Substitutions in a nanobody directed at a DUF2200 domain-containing protein

The modelled nanobody covered a surface of its target, a DUF2200 domain-containing protein, made up of a hydrophobic patch between helices, a rim of charged side chains and an adjacent loop with exposed backbone. All structures and effects on binding were computed, not measured.

Target sequence: MARPHIFKTSFASIYPHYIAKAEKKGRSQSEVDQIIQWLTGYTEEALQSVIDAEIDFETFFSEAPSLNPNRELIQGVVCGVRVETVDDPTMKEIRYLDKLIDELAKGKAMSQILRSSS

Starting nanobody sequence: EVQLVESGGGLVQPGGSLRLSCAASGRSVDDLAMAWYRQAPGKGRELVAGILGIVITYYADSVKGRFTISRDNAKNTLYLQMNSLRPEDTAVYYCAAAEVIDDEYEGLRESAFDYWGQGTLVTVSS

Predicted structure:
């Protein structure tokens, strides 16, 4: 069975793909950045540092300043993967990000994407 | 239902390139887990490449660096770009899809995919 190598892939090499998917649907890089910052607690400056240092995806999430507890409200399917049933903790964080970017590309409002408990 | 039709197979010399296409209907390729499998004569069907999610791709070790899986939503088509082809790549290539895969670490098993195309033959011969 082939193994996913995404954990050791740099966040910087993947980040343009998220931007491209959003922009193809008329959404902005700023909105992608807001999603990432909401999910992980990285500031704009810290996110740029991660990109510049080519930090891998596994490290990106393990060293996230503050994973948003409201990310646990994210449910549903993204490209064939049901997010809430993903077992590996690191893959689950990646799938949360995938799901939110998919919602952005499908036209969902930022207020709906950035989950709140109240 | 989801229907998958492969095309692009043929005879090619070692070192050559081919691009396989898998036209999907019934669902958007953007909403499916999708993969390419191949079956060489006398062997079981094996995973070649998969795409699960927006950016997450998987490749068999034997094809890494030579093959690229991709999607085109406008054409609702999955592609496999095969470069630097070798005689060992000779096989029938199948497109596979699933609407939901719940266990992605085990989910690239052949049994995880509900929809299959009829296959397209790739022959790499010197």
């Amino acid at each position: 069975m082939a193994r996913p190598h995404i954990f050791k892939t740099s966040f910087a090499s993947i980040y343009p793909h998220y931007i491209a998917k959003a922009e193809k649907k008329g959404r902005s890089q700023s909105e992608v950045d807001q999603i990432i910052q909401w999910l992980t607690g990285y500031t704009e400056e810290a996110l740029q540092s991660v990109i510049d240092a080519e930090i891998d995806f596994e490290t990106f999430f393990s060293e996230a300043p503050s994973l948003n507890p409201n990310r646990e409200l994210i449910q549903g399917v993204v490209c064939g993967v049901r997010v809430e049933t993903v077992d590996d903790p690191t893959m689950k964080e990646i799938r949360y990000l995938d799901k939110l970017i998919d919602e952005l590309a499908k036209g969902k409002a930022m207020s709906q994407i950035l989950r709140s408990s109240s | 239902e989801v229907q998958l039709v492969e095309s692009g197979g043929g005879l090619v010399q070692p070192g050559g390139s081919l691009r396989l296409s898998c036209a999907a209907s019934g669902r958007s390729v953007d909403d499916l887990a999708m993969a390419w499998y191949r079956q060489a004569p006398g062997k079981g069907r094996e995973l070649v490449a998969g795409i699960l999610g927006i950016v997450i791709t998987y490749y068999a070790d034997s094809v890494k660096g030579r093959f690229t899986i991709s999607r085109d939503n406008a054409k609702n088509t999955l592609y496999l770009q095969m470069n630097s082809l070798r005689p060992e790549d000779t096989a029938v290539y199948y497109c596979a899809a699933a609407e939901v895969i719940d266990d992605e670490y085990e989910g690239l098993r052949e049994s995880a995919f509900d929809y299959w195309g009829q296959g397209t033959l790739v022959t790499v011969s010197s």

Residues were numbered sequentially along each chain, not by an antibody scheme. Each trial modified the working design, the best one found up to that point, and was compared with it.

Trial 1 introduced D30Y+T57S+E99G. In CDR1, D30 had formed a salt bridge with target K21; T57 in CDR2 had no steady contact, and E99 in CDR3 grazed target V77 and G80. In this variant, predicted recognition of the target was far poorer. No reliable pose emerged, so loss of the salt bridge was only one possible cause.

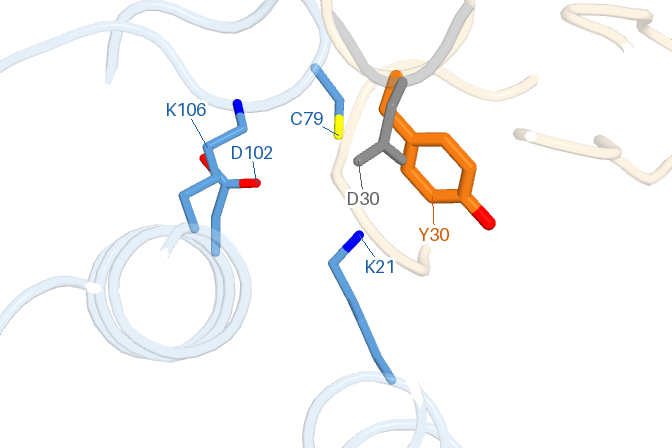
D30Y overlaid on the earlier pose, with the old side chain gray, the new one orange and target K21, C79, D102 and K106 blue. In every panel, a dashed line is a polar contact in that particular model; the text goes by what most predictions agree on, which may be fewer bonds.

Trial 2 combined A33Q+L52Q+I54R. The backbones of A33 (CDR1) and L52 (CDR2) had bonded to target C79 and R95, respectively, while I54 (CDR2) nestled among target Y18, K21, D98, I101 and D102. For predicted binding, the combination was very harmful. The variant could not be placed with confidence; longer, polar side chains may have fitted these close quarters badly.

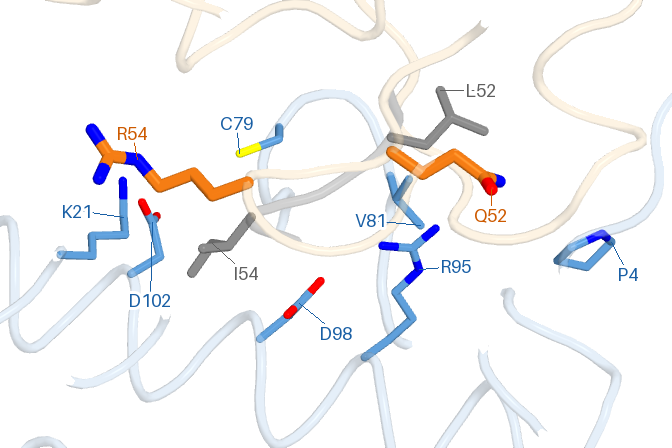
I54R and L52Q overlaid on the earlier pose, near target K21, C79, R95, D98 and D102.

Trial 3 made D102E in CDR3, where the aspartate had paired with target R82 and bonded through its backbone to target T85. The expected effect was that binding became neither stronger nor weaker. Glutamate kept both interactions, suggesting room for an extra methylene, but was not adopted.

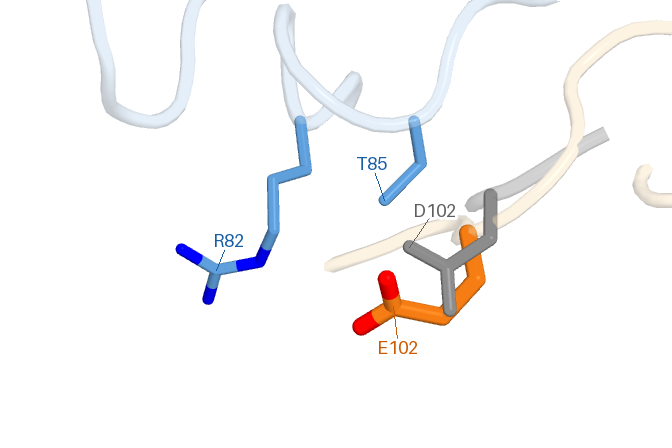
Binder D102E with target R82 and T85.

Trial 4 tested D30R+E99D+Y105S. D30 had paired with target K21, E99 lay at the edge of the target loop, and Y105 in CDR3 hydrogen-bonded to target D88. Modelled recognition was far poorer than in the working design. Arginine may have repelled target K21, but without a dependable pose the cause remained open.

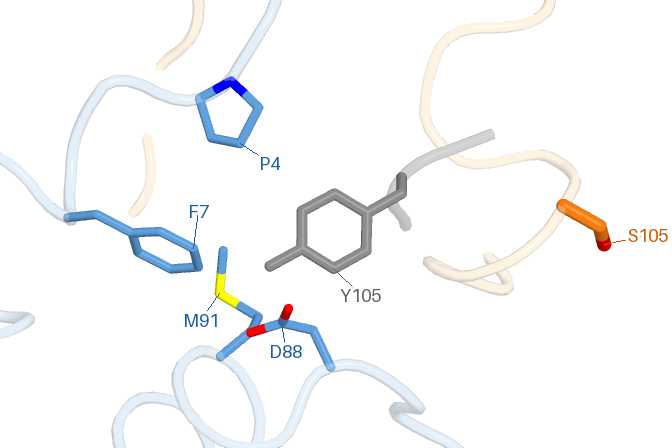
Y105S overlaid on the earlier pose, near target P4, F7, D88 and M91.

Trial 5 introduced L52Y+I56Y+Y105S. I56 in CDR2 had rested against target I6, I94 and R95, while the L52 backbone bonded to target R95 and Y105 to target D88. The set was computed to be very harmful to binding. No trustworthy pose resulted, although crowding by the new aromatic rings was plausible.

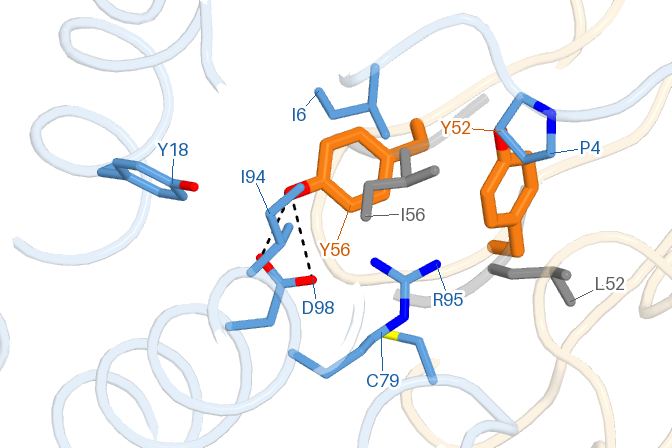
I56Y and L52Y with target I6, C79, I94 and R95.

Trial 6 made E104H in CDR3, replacing a glutamate that lay against target M91 and formed a salt bridge with target R95. The predicted effect was stronger binding, and E104H entered the working design. Histidine packed against target D87 and hydrogen-bonded to it. A ring able to donate hydrogen bonds probably suited this acidic stretch better than a carboxylate did.

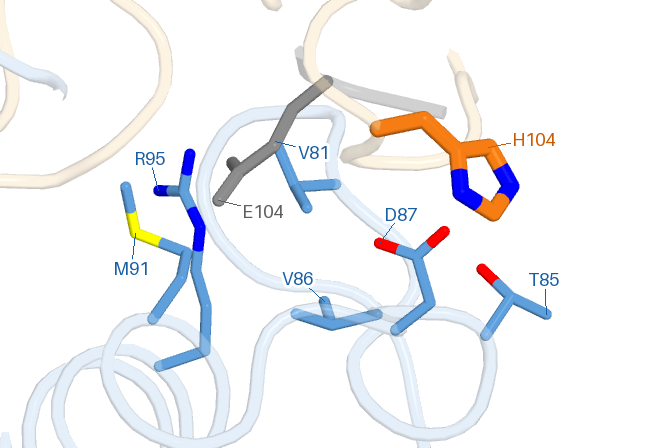
E104H with target D87, M91 and R95.

Trial 7 tested L52A. The leucine now touched target V81, besides its backbone bond to target R95. Predicted recognition about equalled that of the working design, which was retained. Alanine preserved the backbone bond, and binder Y58 gained a hydrogen bond to target R95, so the leucine side chain appeared dispensable.

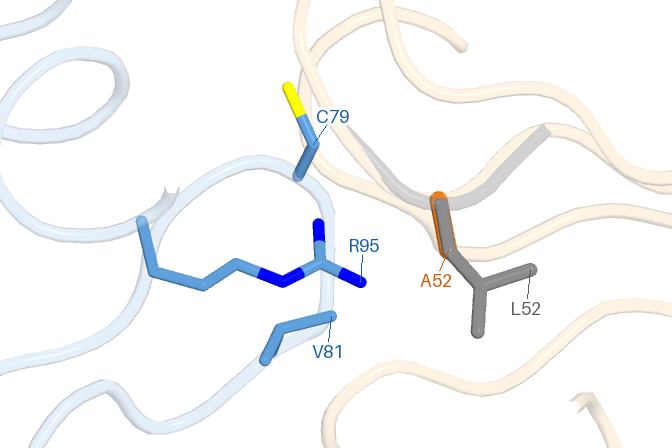
L52A with target C79, V81 and R95.

Trial 8 combined L52T+I56Y+Y105D. L52 had contacted target V81 and R95, I56 target I6, M91, I94 and R95, and Y105 target M1. For modelled binding, the set was severely detrimental. Threonine added a hydrogen bond to target R95, but Y56 held only target I6 and M91, D105 merely brushed target R3, and binder A33 lost its bond to target C79. Poorer seating probably contributed, though no single substitution could be blamed.

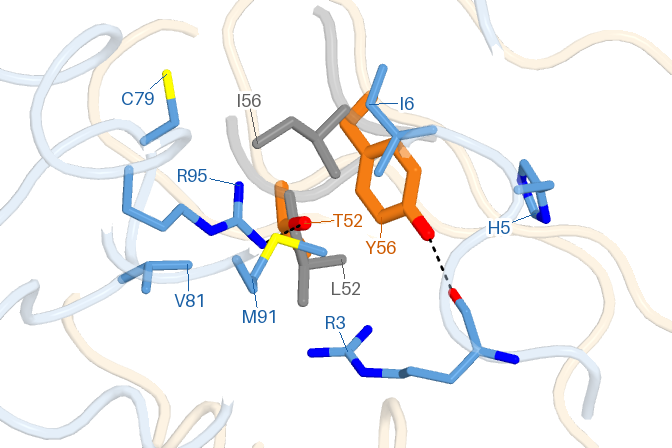
I56Y and L52T with target I6, V81, M91 and R95.

Trial 9 made T57P at a CDR2 position that had only skimmed target H5. Binding was predicted to become much weaker. Proline made no steady contact, binder I54 and V55 both left target Y18, and I54 lost its backbone bond to target D98. Proline restricts the backbone and lacks an amide hydrogen, so it may have distorted the neighbouring hydrophobic segment.

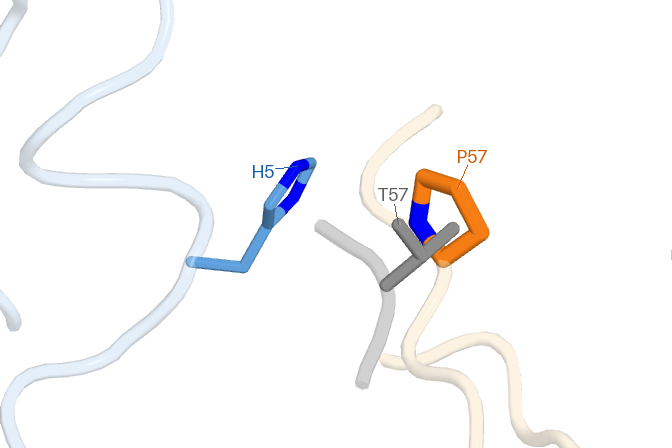
T57P with target H5.

Trial 10 introduced L52E, at the leucine beside target V81 and R95. In this variant, computed recognition was far poorer. Glutamate formed a salt bridge with target R95, but binder A33 lost its hold on target C79 and G80, and binder G53 bonded to that cysteine instead. The ion pair apparently did not repay placing a charge against a valine and rearranging the backbone pairing.

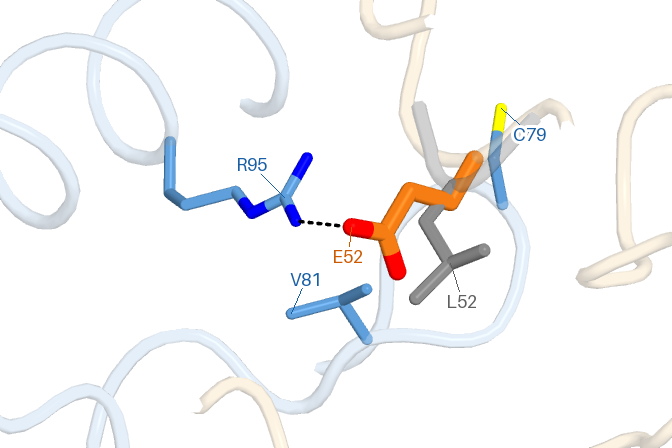
L52E with target C79, V81 and R95.

Trial 11 tested D31N+L52F+Y58F. D31 in CDR1 had paired with target K106 while close to the like charge of target D102; L52 contacted target V81 and R95, and Y58 in CDR2 leaned on target P4. The combination was harmful to predicted binding. N31 hydrogen-bonded to target K106, F52 kept only the backbone bond, and F58 had no steady contact. Lost packing or the lost salt bridge could have been responsible.

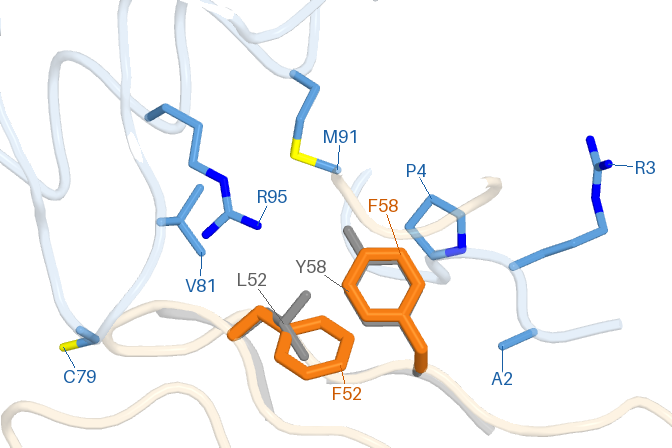
L52F and Y58F with target P4, V81 and R95.

Trial 12 made E106L at a CDR3 position without a steady target contact. Binding was expected to become stronger, and E106L was carried forward. Leucine had no steady contact either, so direct interactions did not explain the gain. Binder Y58 gained a hydrogen bond to target R95 and binder D102 a salt bridge with target R82, perhaps because the acidic CDR3 settled differently with less charge.

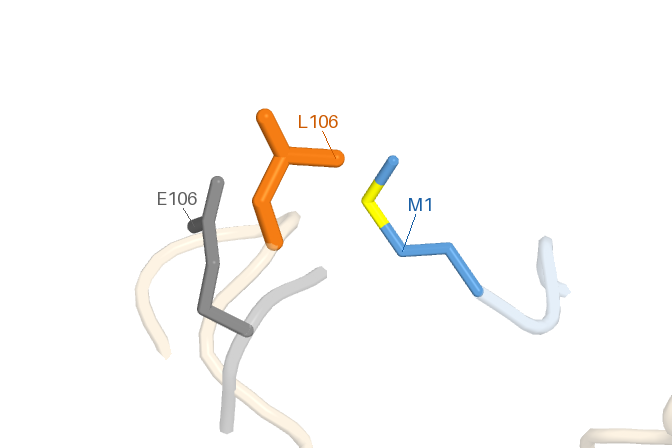
E106L with target M1.

Trial 13 introduced Y59I in CDR2, where tyrosine had lightly touched target A2 and R3. Predicted recognition was roughly equal to that of the working design, which stayed unchanged. Isoleucine only grazed target A2, consistent with a peripheral position.

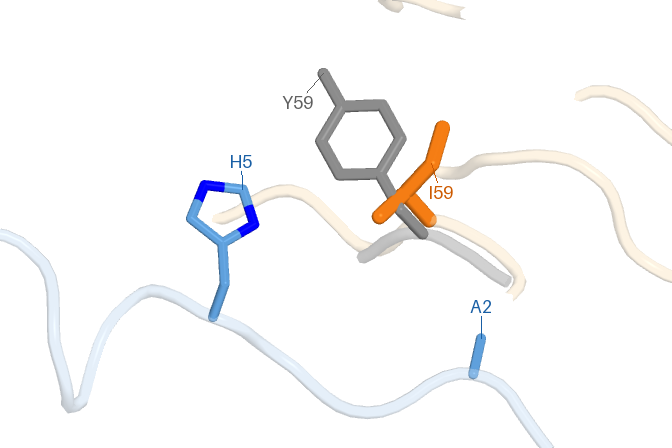
Y59I with target A2 and H5.

Trial 14 tested D30N, at the aspartate paired with target K21. For computed binding, it was very harmful. Asparagine merely brushed target C79, while binder D102 lost its salt bridge with target R82 and binder H104 its packing against target D87. Because the amide is nearly the same size as the acid, charge was probably what mattered, in keeping with the earlier sets containing D30Y and D30R.

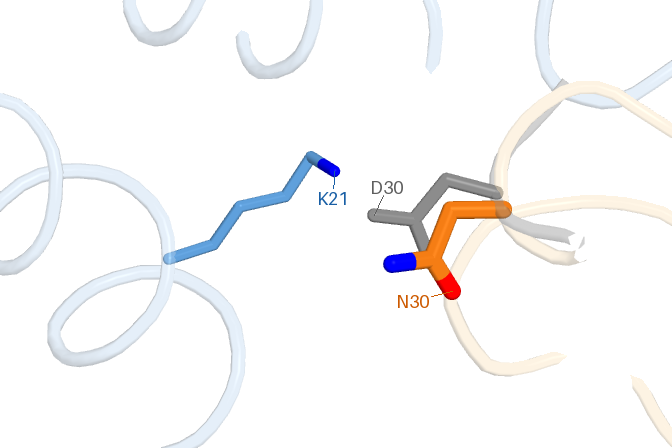
D30N with target K21.

Trial 15 combined V100A+D102E+L106R in CDR3. V100 had lain against target V77 and R82, binder D102 engaged target R82 and T85, and L106 had no steady partner. Binding was predicted to become neither stronger nor weaker, and the set was not kept. A100 and R106 made only glancing contacts, and E102 rested on target T85. A new backbone bond between binder D31 and target G80 may have offset contacts lost here and in CDR2.

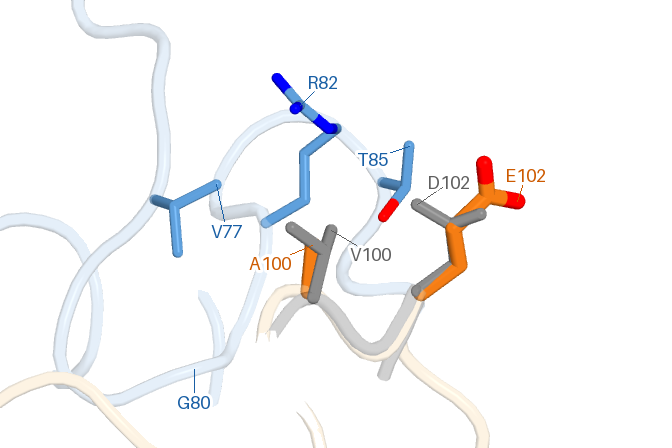
Binder V100A and D102E with target V77, G80, R82 and T85.

Trial 16 introduced L52A+D102E+Y105S. L52 had contacted target V81 and R95, binder D102 target R82 and T85, and Y105 target R3 and P4. Predicted recognition improved, and the variant became the working design. A52 kept its backbone bond, E102 lay against target T85, and S105 skimmed target M1. Binder D103 gained a backbone bond with target D87, and L106 reached target P4. Serine may have let CDR3 settle closer, but it was never tested alone, and the other substitutions had been neutral only in earlier designs, so credit belonged to the set.

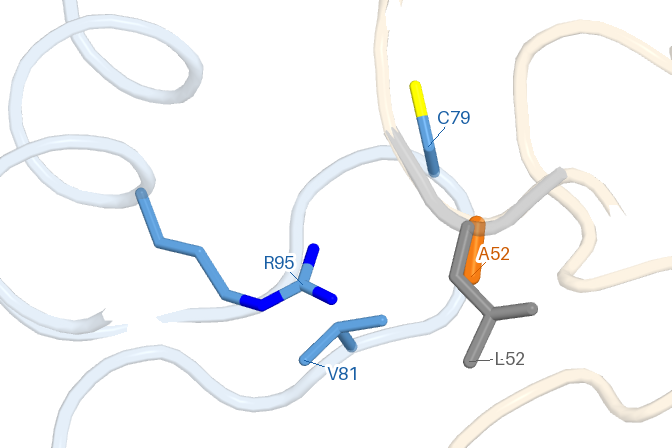
L52A with target C79, V81 and R95.

Trial 17 tested Y58F+Y59P+I101F. Y58 had engaged target P4 and R95, Y59 grazed target A2, and binder I101 in CDR3 lay against target V81 while pairing with the backbone of target G80 and R82. The set was detrimental to modelled binding. F58 and P59 had no steady contacts, and F101 kept only the backbone bonds. The pose shifted, moving binder I54 from target Y18, K21 and D98 to target I6, I14 and F57. This displacement plausibly mattered, but could not be traced to one substitution.

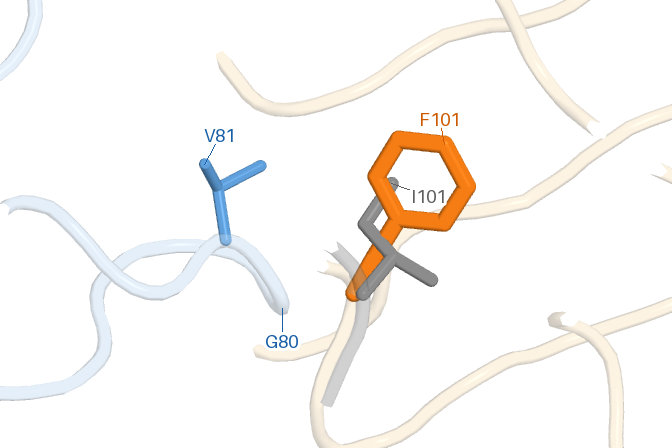
Binder I101F with target G80 and V81.

Trial 18 made L32W in CDR1, where leucine had made marginal contact with target C79 and G80. The expected effect was much weaker binding. Tryptophan remained just as marginal, but the backbone bonds from binder A33 to target C79 and from binder D103 to target D87 disappeared, as did packing of binder V55 against target H17. The bulky indole probably disturbed the arrangement of the binding loops.

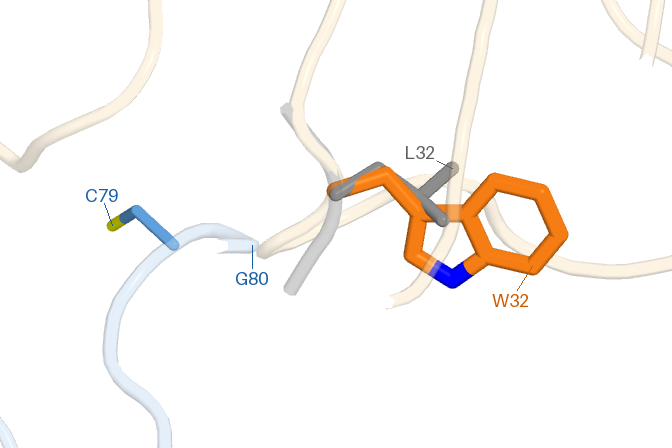
L32W with target C79 and G80.

The best design overall came from trial 16 and carried L52A+D102E+E104H+Y105S+E106L. It was predicted to bind far better than the starting nanobody, and its interface was modelled with confidence.

Final nanobody sequence: EVQLVESGGGLVQPGGSLRLSCAASGRSVDDLAMAWYRQAPGKGRELVAGIAGIVITYYADSVKGRFTISRDNAKNTLYLQMNSLRPEDTAVYYCAAAEVIEDHSLGLRESAFDYWGQGTLVTVSS

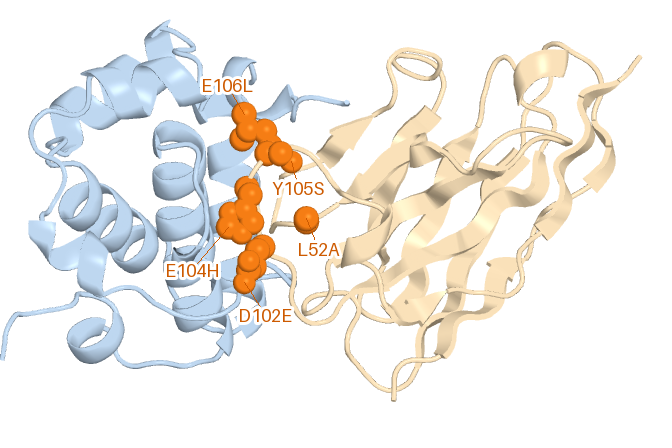
The whole final complex, with the target pale blue, the binder pale orange and side chains that differ from the start as orange spheres.

Taken together, the predictions favored a binder that laid aliphatic I54, V55 and I56 on the helical patch around target I6, I14, Y18 and I94, with binder Y58 reaching target P4 and R95. They favored a negative charge at binder position 30, opposite target K21, and the best design also kept D31 opposite target K106. Along the target loop, backbone pairing joined binder A33 to target C79, binder I101 to target G80 and R82, and binder D103 to target D87. Histidine at binder position 104 and leucine at 106 were each preferred to glutamate, the leucine finally resting among target P4, F7, D88 and M91. Alanine sufficed at binder position 52, either acid served at 102, and serine suited 105 in the final combination.

The predictions argued against neutralizing binder D30 and against glutamate at 52, proline at 57 or tryptophan at 32. Aromatic residues at 52 and 56 and phenylalanine at 58 were also suspect, though tested only in combinations. A new polar contact was not enough when the hydrophobic packing or backbone pairing around it gave way.